# A nanobody against a bacterial endonuclease domain

The surface covered by the starting nanobody lay across helices and a neighbouring strand of a bacterial endonuclease domain-containing protein. It combined a hydrophobic patch with several acidic side chains.

Target sequence: MDKVFNRKEQVPIRRELRNHPTAAEASLWYRLRGSRLGVKFRRQHGIGPYVVDFYCPTARLAIELDGDSHCSQEVAKRDSMRQAWMEAQGVRVLRFLNDDVFNDIEAVLAVIHDILG

Starting nanobody: QVQLVESGGGVVQPGRSLRLSCAASGSESNFNIMGWYRQAPGKQRELVASISRSGSAKNYADSVKGRFTISRDNSKNTMYLQMNSLKPEDTAVYYCYARNLSRRLFSDDSPYRYWGQGTQVTVSS

Every verdict on binding came from a prediction, so structures and outcomes alike were computed, not measured. Residues are numbered sequentially along each chain, not by an antibody scheme.

At the start, the binder's CDR1 lay against target A107 and V111, and CDR2 gathered around target D114. CDR3 stretched from target F96 and D100 across to C71 and A76. Each mutant was built on and compared with the baseline, the best design up to that point.

## CDR2 and the helix around target D114

N59S was flagged as probably indistinguishable from the baseline in binding. Binder N59 had rested against target E106, whereas the shorter serine found no lasting partner, which suggested that this contact contributed little. The mutation was not kept.

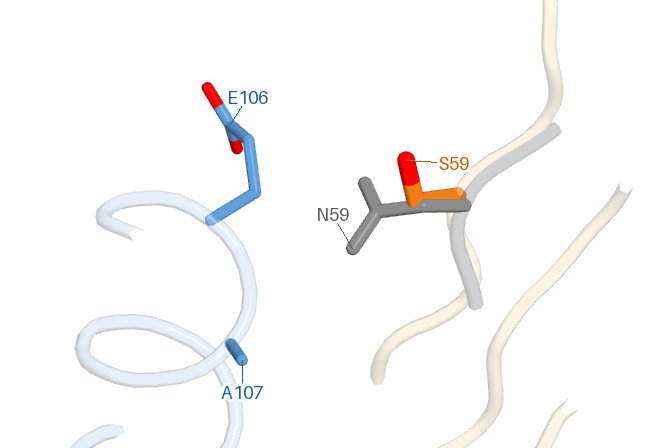
Binder N59S near target E106 and A107, with the old side chain in gray, the new one in orange and target residues in blue. In every panel, a dashed line is a polar contact in that particular model; some don't hold up in repeat predictions, and the text doesn't count them.

For S54D+F106L, the predicted call was far worse. Binder S54 had hydrogen-bonded to target D114 through both backbone and side chain, and binder F106 had touched target C71 and A76. The mutant could not be placed reliably. Repulsion between the new aspartate and target D114 was plausible, but its effect could not be separated from the loss of the aromatic ring.

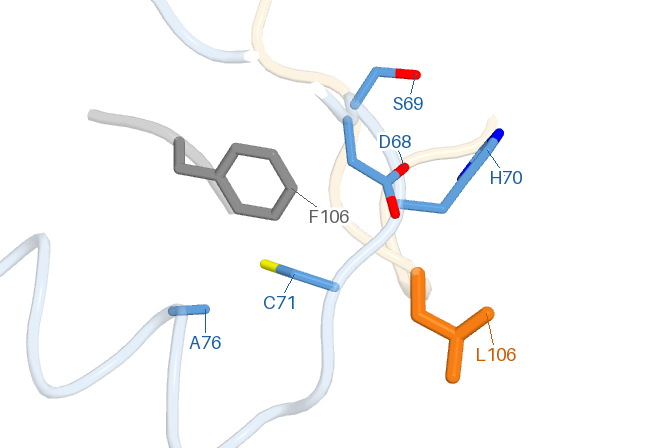
Binder F106L, overlaid on the baseline pose, near target H70, C71 and A76.

If the binder took on I33V+S52D, its engagement with the target was likely to be severely impaired. Binder I33 had covered target A107 and V111, while binder S52 had touched target A110 and hydrogen-bonded to D114. No dependable pose emerged. Valine may have covered less of the hydrophobic surface, and aspartate would have replaced a hydrogen-bond donor with a like charge beside target D114.

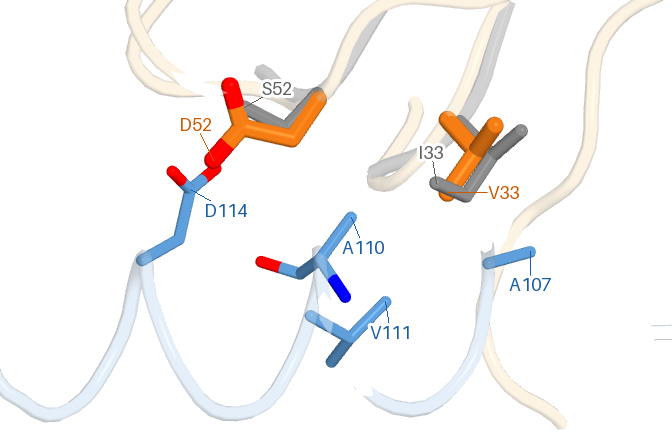
Binder I33V+S52D, overlaid on the baseline pose, with target A107, A110, V111 and D114.

When S54Y+A57D went into the binder, predicted affinity fell sharply. Binder S54 had bonded to target D114, and binder A57 had sat against target A110. The new contacts were uncertain, but tyrosine may have been too bulky for the serine's place, and aspartate may have been unwelcome on an already acidic helix.

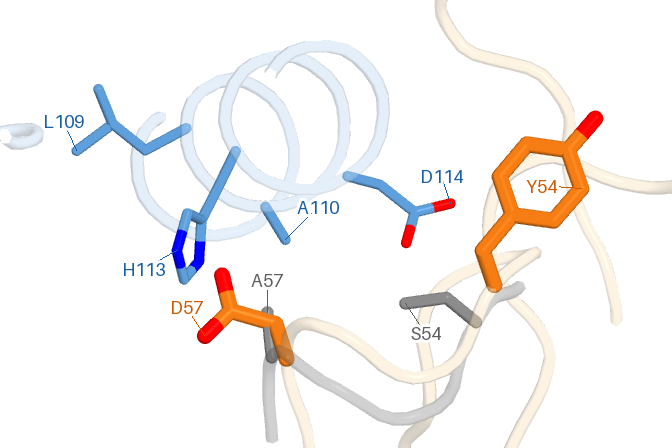
Binder S54Y+A57D beside target L109, A110, H113 and D114.

Predicted binding by the S52K+R53L mutant trailed far behind that of the baseline. Binder S52 and the backbone of binder R53 had both hydrogen-bonded to target D114, and again the mutant had no trustworthy placement. Lysine might have seemed a natural partner for aspartate, yet mutants with either charge at position 52 had now fared badly. Size and geometry perhaps mattered more than charge there, although neither substitution was tested alone.

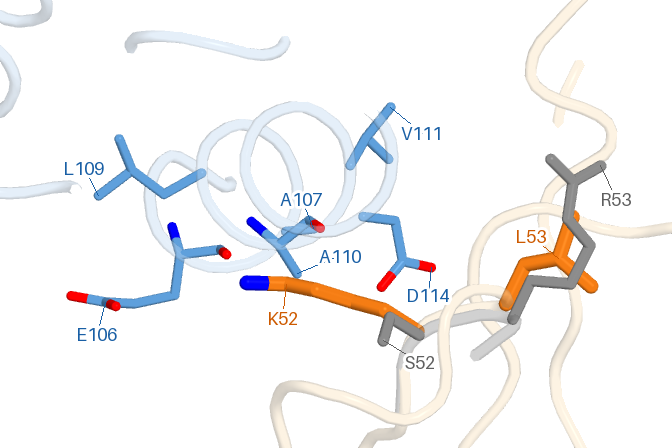
Binder S52K+R53L, overlaid on the baseline pose, near target A107, A110, V111 and D114.

## Around target F96, D100 and the adjoining helix

N59Y+R113H was flagged as probably looser than the baseline, which was still the starting design. Binder N59 had touched target E106, and binder R113 had formed a salt bridge with target D100. A mostly neutral histidine would be a poor partner for that bridge, but with no reliable pose the cause stayed open.

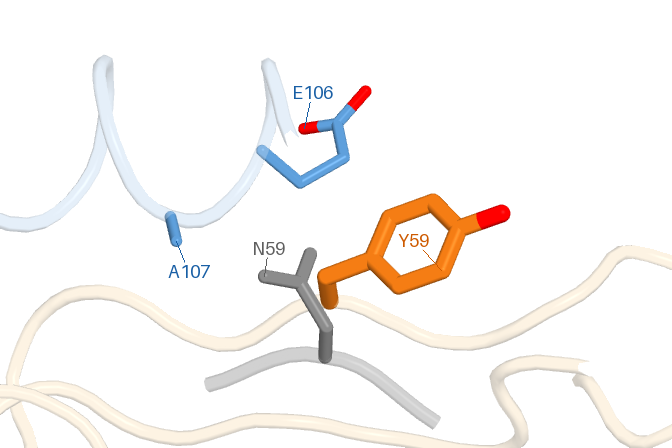
Binder N59Y beside target E106 and A107.

For S102I+R113K, the predicted call was far better. Binder S102 had touched only target F96, whereas isoleucine reached across target L94, F96 and V111. Binder K113 gave up the arginine's salt bridge to target D100 and held no consistent contact.

The pose shifted as well. Binder R103 gained a salt bridge with target D66, though it also came near the like charge of target R95. Binder S56, N59 and R104 lost their respective interactions with target H113, E106 and E87. Fuller burial of the hydrophobic patch seemed the likeliest source of the gain, but neither mutation was isolated. Both entered the baseline.

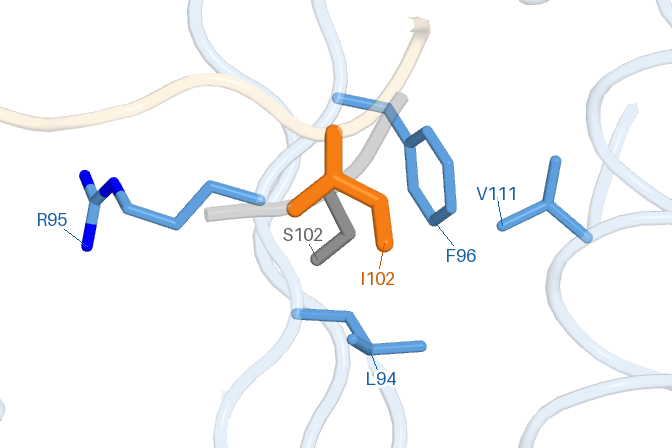
Binder S102I with target L94, R95, F96 and V111.

If the binder took on S52T+L101I, its engagement was likely to be enhanced. Binder T52 preserved the serine's hydrogen bond to target D114 and added packing against target A110 and V111, as suited a residue with both a hydroxyl and a methyl group. Binder I101 retained the leucine's contacts with target F96, D100, A107 and V111 and also reached V108. Binder N32 lost touch with target V111. Either mutation could have improved the fit, and both were carried forward.

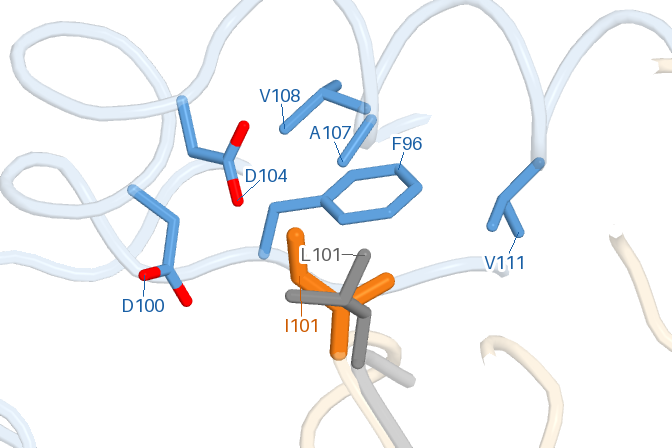
Binder L101I among target F96, D100, A107, V108 and V111.

## CDR3 along target L97 and the helix around S80

When R99T+P111W went into the binder, predicted affinity fell. Threonine at binder position 99 lost the arginine's salt bridge to target D100. Binder P111 had only grazed target S69, and tryptophan instead lay against target L97, while binder I102 slipped off target L94. The new packing apparently did not repay these losses.

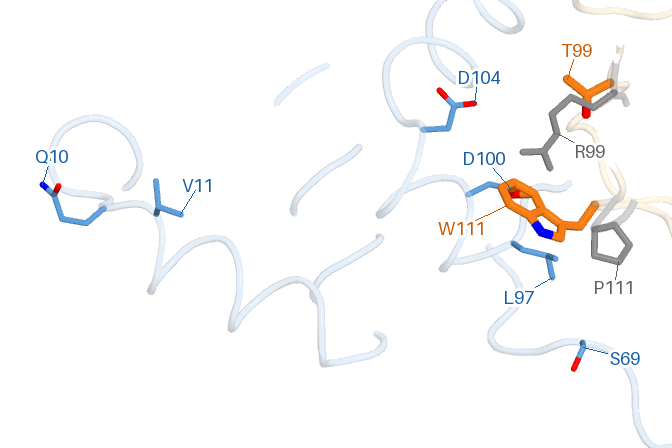
Binder R99T+P111W with target S69, L97, D100 and D104.

Computed binding by L105I+F106Q trailed that of the baseline. Binder I105 kept the leucine's contacts with target D79, S80 and R95 and added A76 and Q83. Binder F106 had rested on target A76, K77 and S80, but glutamine settled on nothing. Although binder R99 gained a salt bridge to target D104, losing the ring's broad contact with the helix probably counted for more.

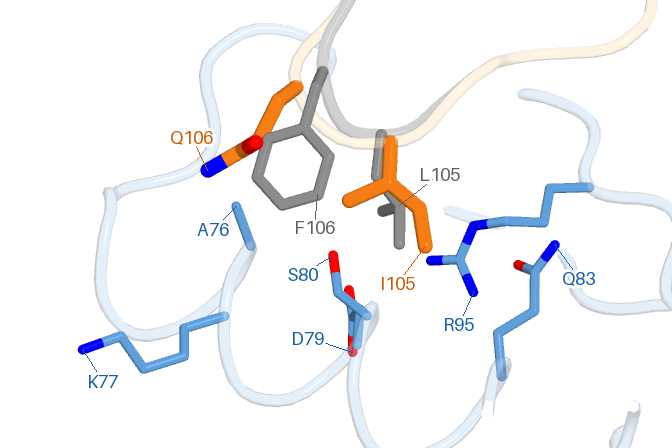
Binder L105I+F106Q near target A76, K77, D79, S80, Q83 and R95.

F106M+P111L was flagged as a probably weaker binder than the baseline. Methionine left the phenylalanine's site for target C71 and D79, making a backbone hydrogen bond to the latter, and binder L111 reached target L97. Binder R104 gained interactions with target Q83 and E87, while binder R103 lost its packing on target D66 and its hydrogen bond to the S69 backbone. The loop seemed to have exchanged its contacts for a less useful set.

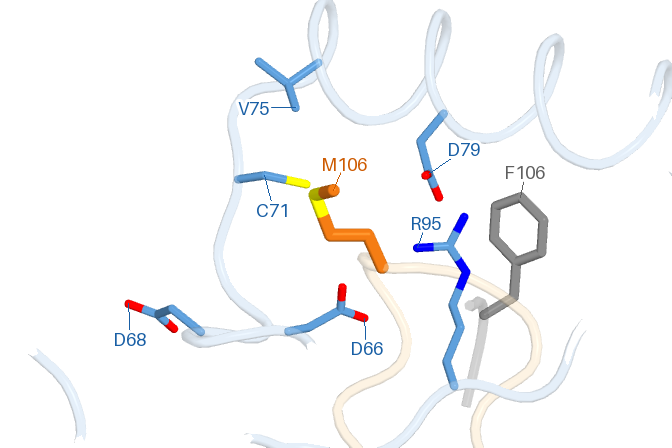
Binder F106M near target D66, C71, V75 and D79, with the baseline overlaid on the mutant's pose.

For L105E+F106V, the predicted call was worse. Binder L105 had packed against target D79, S80 and R95, but glutamate merely brushed target D66 and R95, perhaps because the surrounding aspartates repelled it. Binder V106 touched target A76 and D79, leaving K77 and S80. In the shifted pose, binder R103 again lost contacts with target D66 and S69, although binder N32 regained target V111 and binder R99 bridged to target D104.

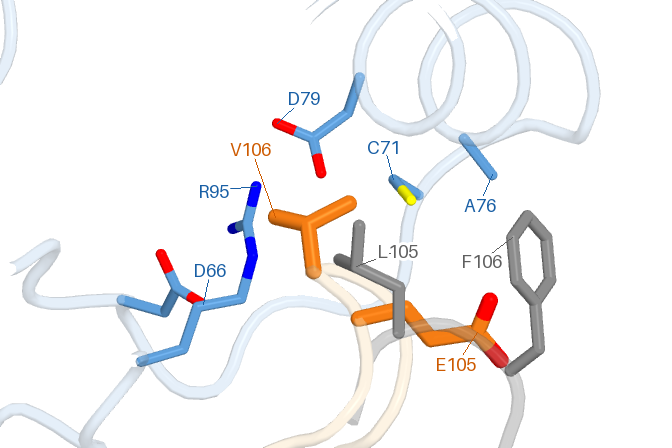
Binder L105E+F106V near target D66, A76, D79 and R95, with the baseline overlaid on the mutant's pose.

## The CDR2 edge at target A110 and D114

If the binder took on A57V, its engagement was expected to improve. Alanine had touched only target A110, while valine also reached target H113 and D114. Because this mutation came alone, the gain could be assigned to it, most plausibly because a slightly larger nonpolar side chain filled space against the helix. It joined the baseline.

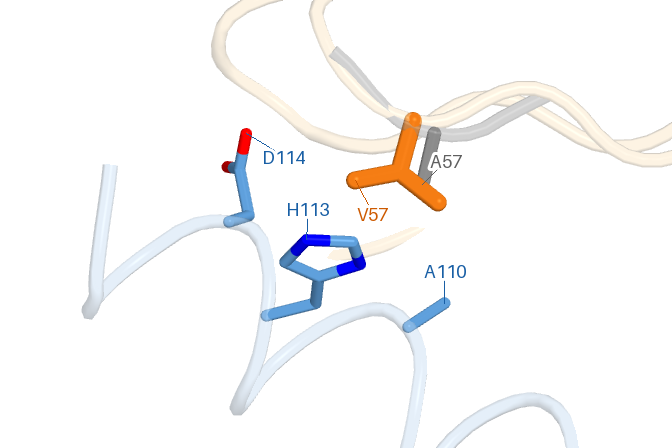
Binder A57V against target A110, H113 and D114.

When S54D+R99V was introduced, modelled affinity dropped steeply. Binder position 54 lost its hydrogen bonds to target D114, and binder position 99 lost its salt bridge to target D100. Neither replacement found a stable partner, and the nanobody adopted a different pose. This was consistent with polar anchors setting its orientation, though their separate contributions remained unknown.

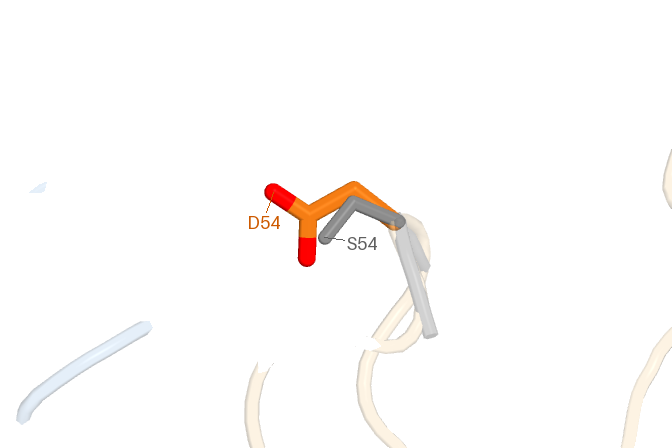
Binder S54D, with the baseline overlaid on the mutant's pose and no target residue near enough to be drawn.

## CDR3 across the target strand from L94 to L97

Predicted binding by I101T+I102M fell far short of the baseline's. Binder I101 had spanned target F96, D100, A107 and V111, but threonine touched only L94 and F96. At binder position 102, methionine left target L94, F96 and V111 for D66 and L97, and paired its backbone with that of target R95. Binder R103 lost that same backbone pairing, along with its salt bridge to target D66.

The loop thus appeared to have slid along the strand. New contacts from binder Y112 to target L97 and D100, and from binder K113 to target D100, apparently could not make up for the disturbed hydrophobic core.

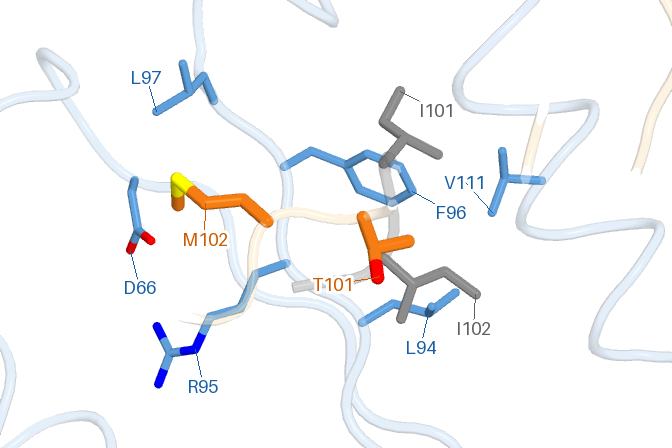
Binder I101T+I102M near target D66, L94, R95, F96, L97 and V111, with the baseline overlaid on the mutant's pose.

L105P+P111L was flagged as probably tighter than the baseline. Binder P105 kept the leucine's contacts with target D79 and S80 but let go of R95. Binder P111 had by now lain against target S69 and L97, and leucine preserved this packing while adding a backbone hydrogen bond with target V11. Binder R103 also gained contact with target F96.

Proline restricts the backbone and lacks an amide hydrogen, so it may have steadied the loop at position 105 while its removal freed a donor at 111. P111L had earlier lost ground alongside F106M, so its value alone remained uncertain. Both mutations were kept.

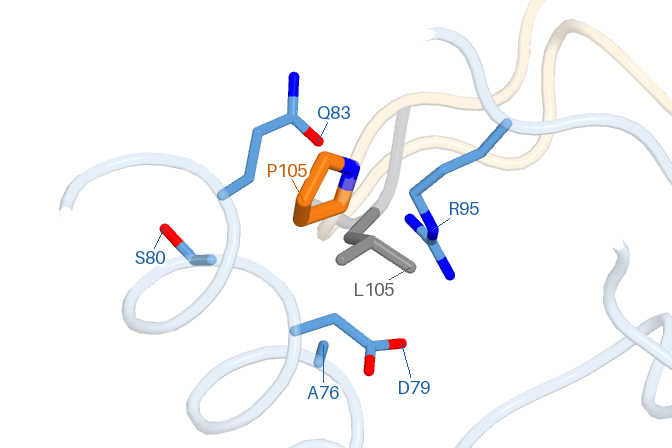
Binder L105P near target D79, S80, Q83 and R95, with the baseline overlaid on the mutant's pose.

For I101V+L111G, the predicted call was worse. Binder V101 held on to target F96 and V111 but no longer reached D100, A107 or V108. Binder G111 lost the backbone bond to target V11 and only skimmed L97 and D100. Binder R103 came away from target F96, while binder R99 gained a bridge to target D104. Trimming both side chains probably left the interface underpacked.

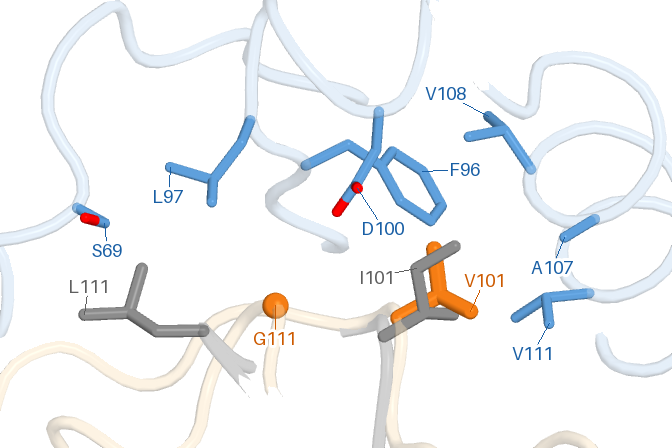
Binder I101V+L111G with target S69, F96, L97, D100, A107, V108 and V111.

## The interface as a whole

The best design carried S52T+A57V+L101I+S102I+L105P+P111L+R113K and was predicted to bind far better than the start, with a confidently modelled interface.

Final nanobody: QVQLVESGGGVVQPGRSLRLSCAASGSESNFNIMGWYRQAPGKQRELVASITRSGSVKNYADSVKGRFTISRDNSKNTMYLQMNSLKPEDTAVYYCYARNIIRRPFSDDSLYKYWGQGTQVTVSS

In this model, the end of CDR3 and the adjoining framework also lay along the target's N-terminal segment. Binder L111, K113 and W115 made backbone hydrogen bonds with target V11, E9 and R7 respectively, and binder Y112 and Y114 rested against target K8.

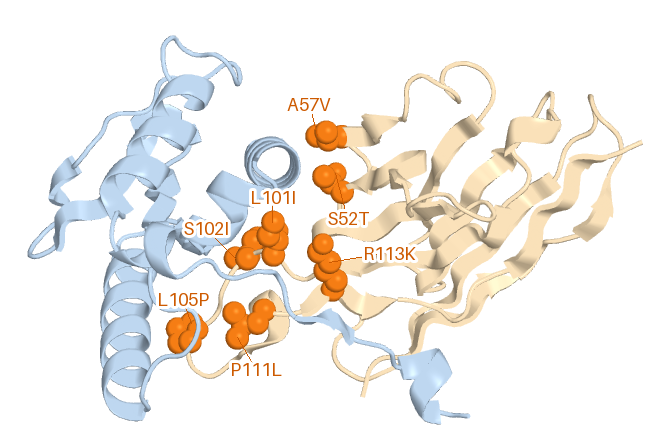
The whole final complex, with the target in pale blue, the binder in pale orange and side chains that differ from the start as orange spheres.

The predictions favored a hydrophobic centre, with isoleucines at binder positions 101 and 102 covering the patch around target F96 and V111. Around target D114, they favored small hydroxyl-bearing residues at binder positions 52, 54 and 56, with valine alongside at 57. Binder R99 and R103 supplied positive partners for target D100 and D66. Along the rest of CDR3, the preferred combination was proline at 105 and phenylalanine at 106 against the helix, with leucine at 111 offering both packing and an available backbone.

What to avoid was less certain, because it rested on paired mutations. The predictions went against mutants that put charge or a large side chain in place of the small CDR2 residues near target D114, removed binder R99, replaced the ring of binder F106, or made binder position 101 smaller or more polar.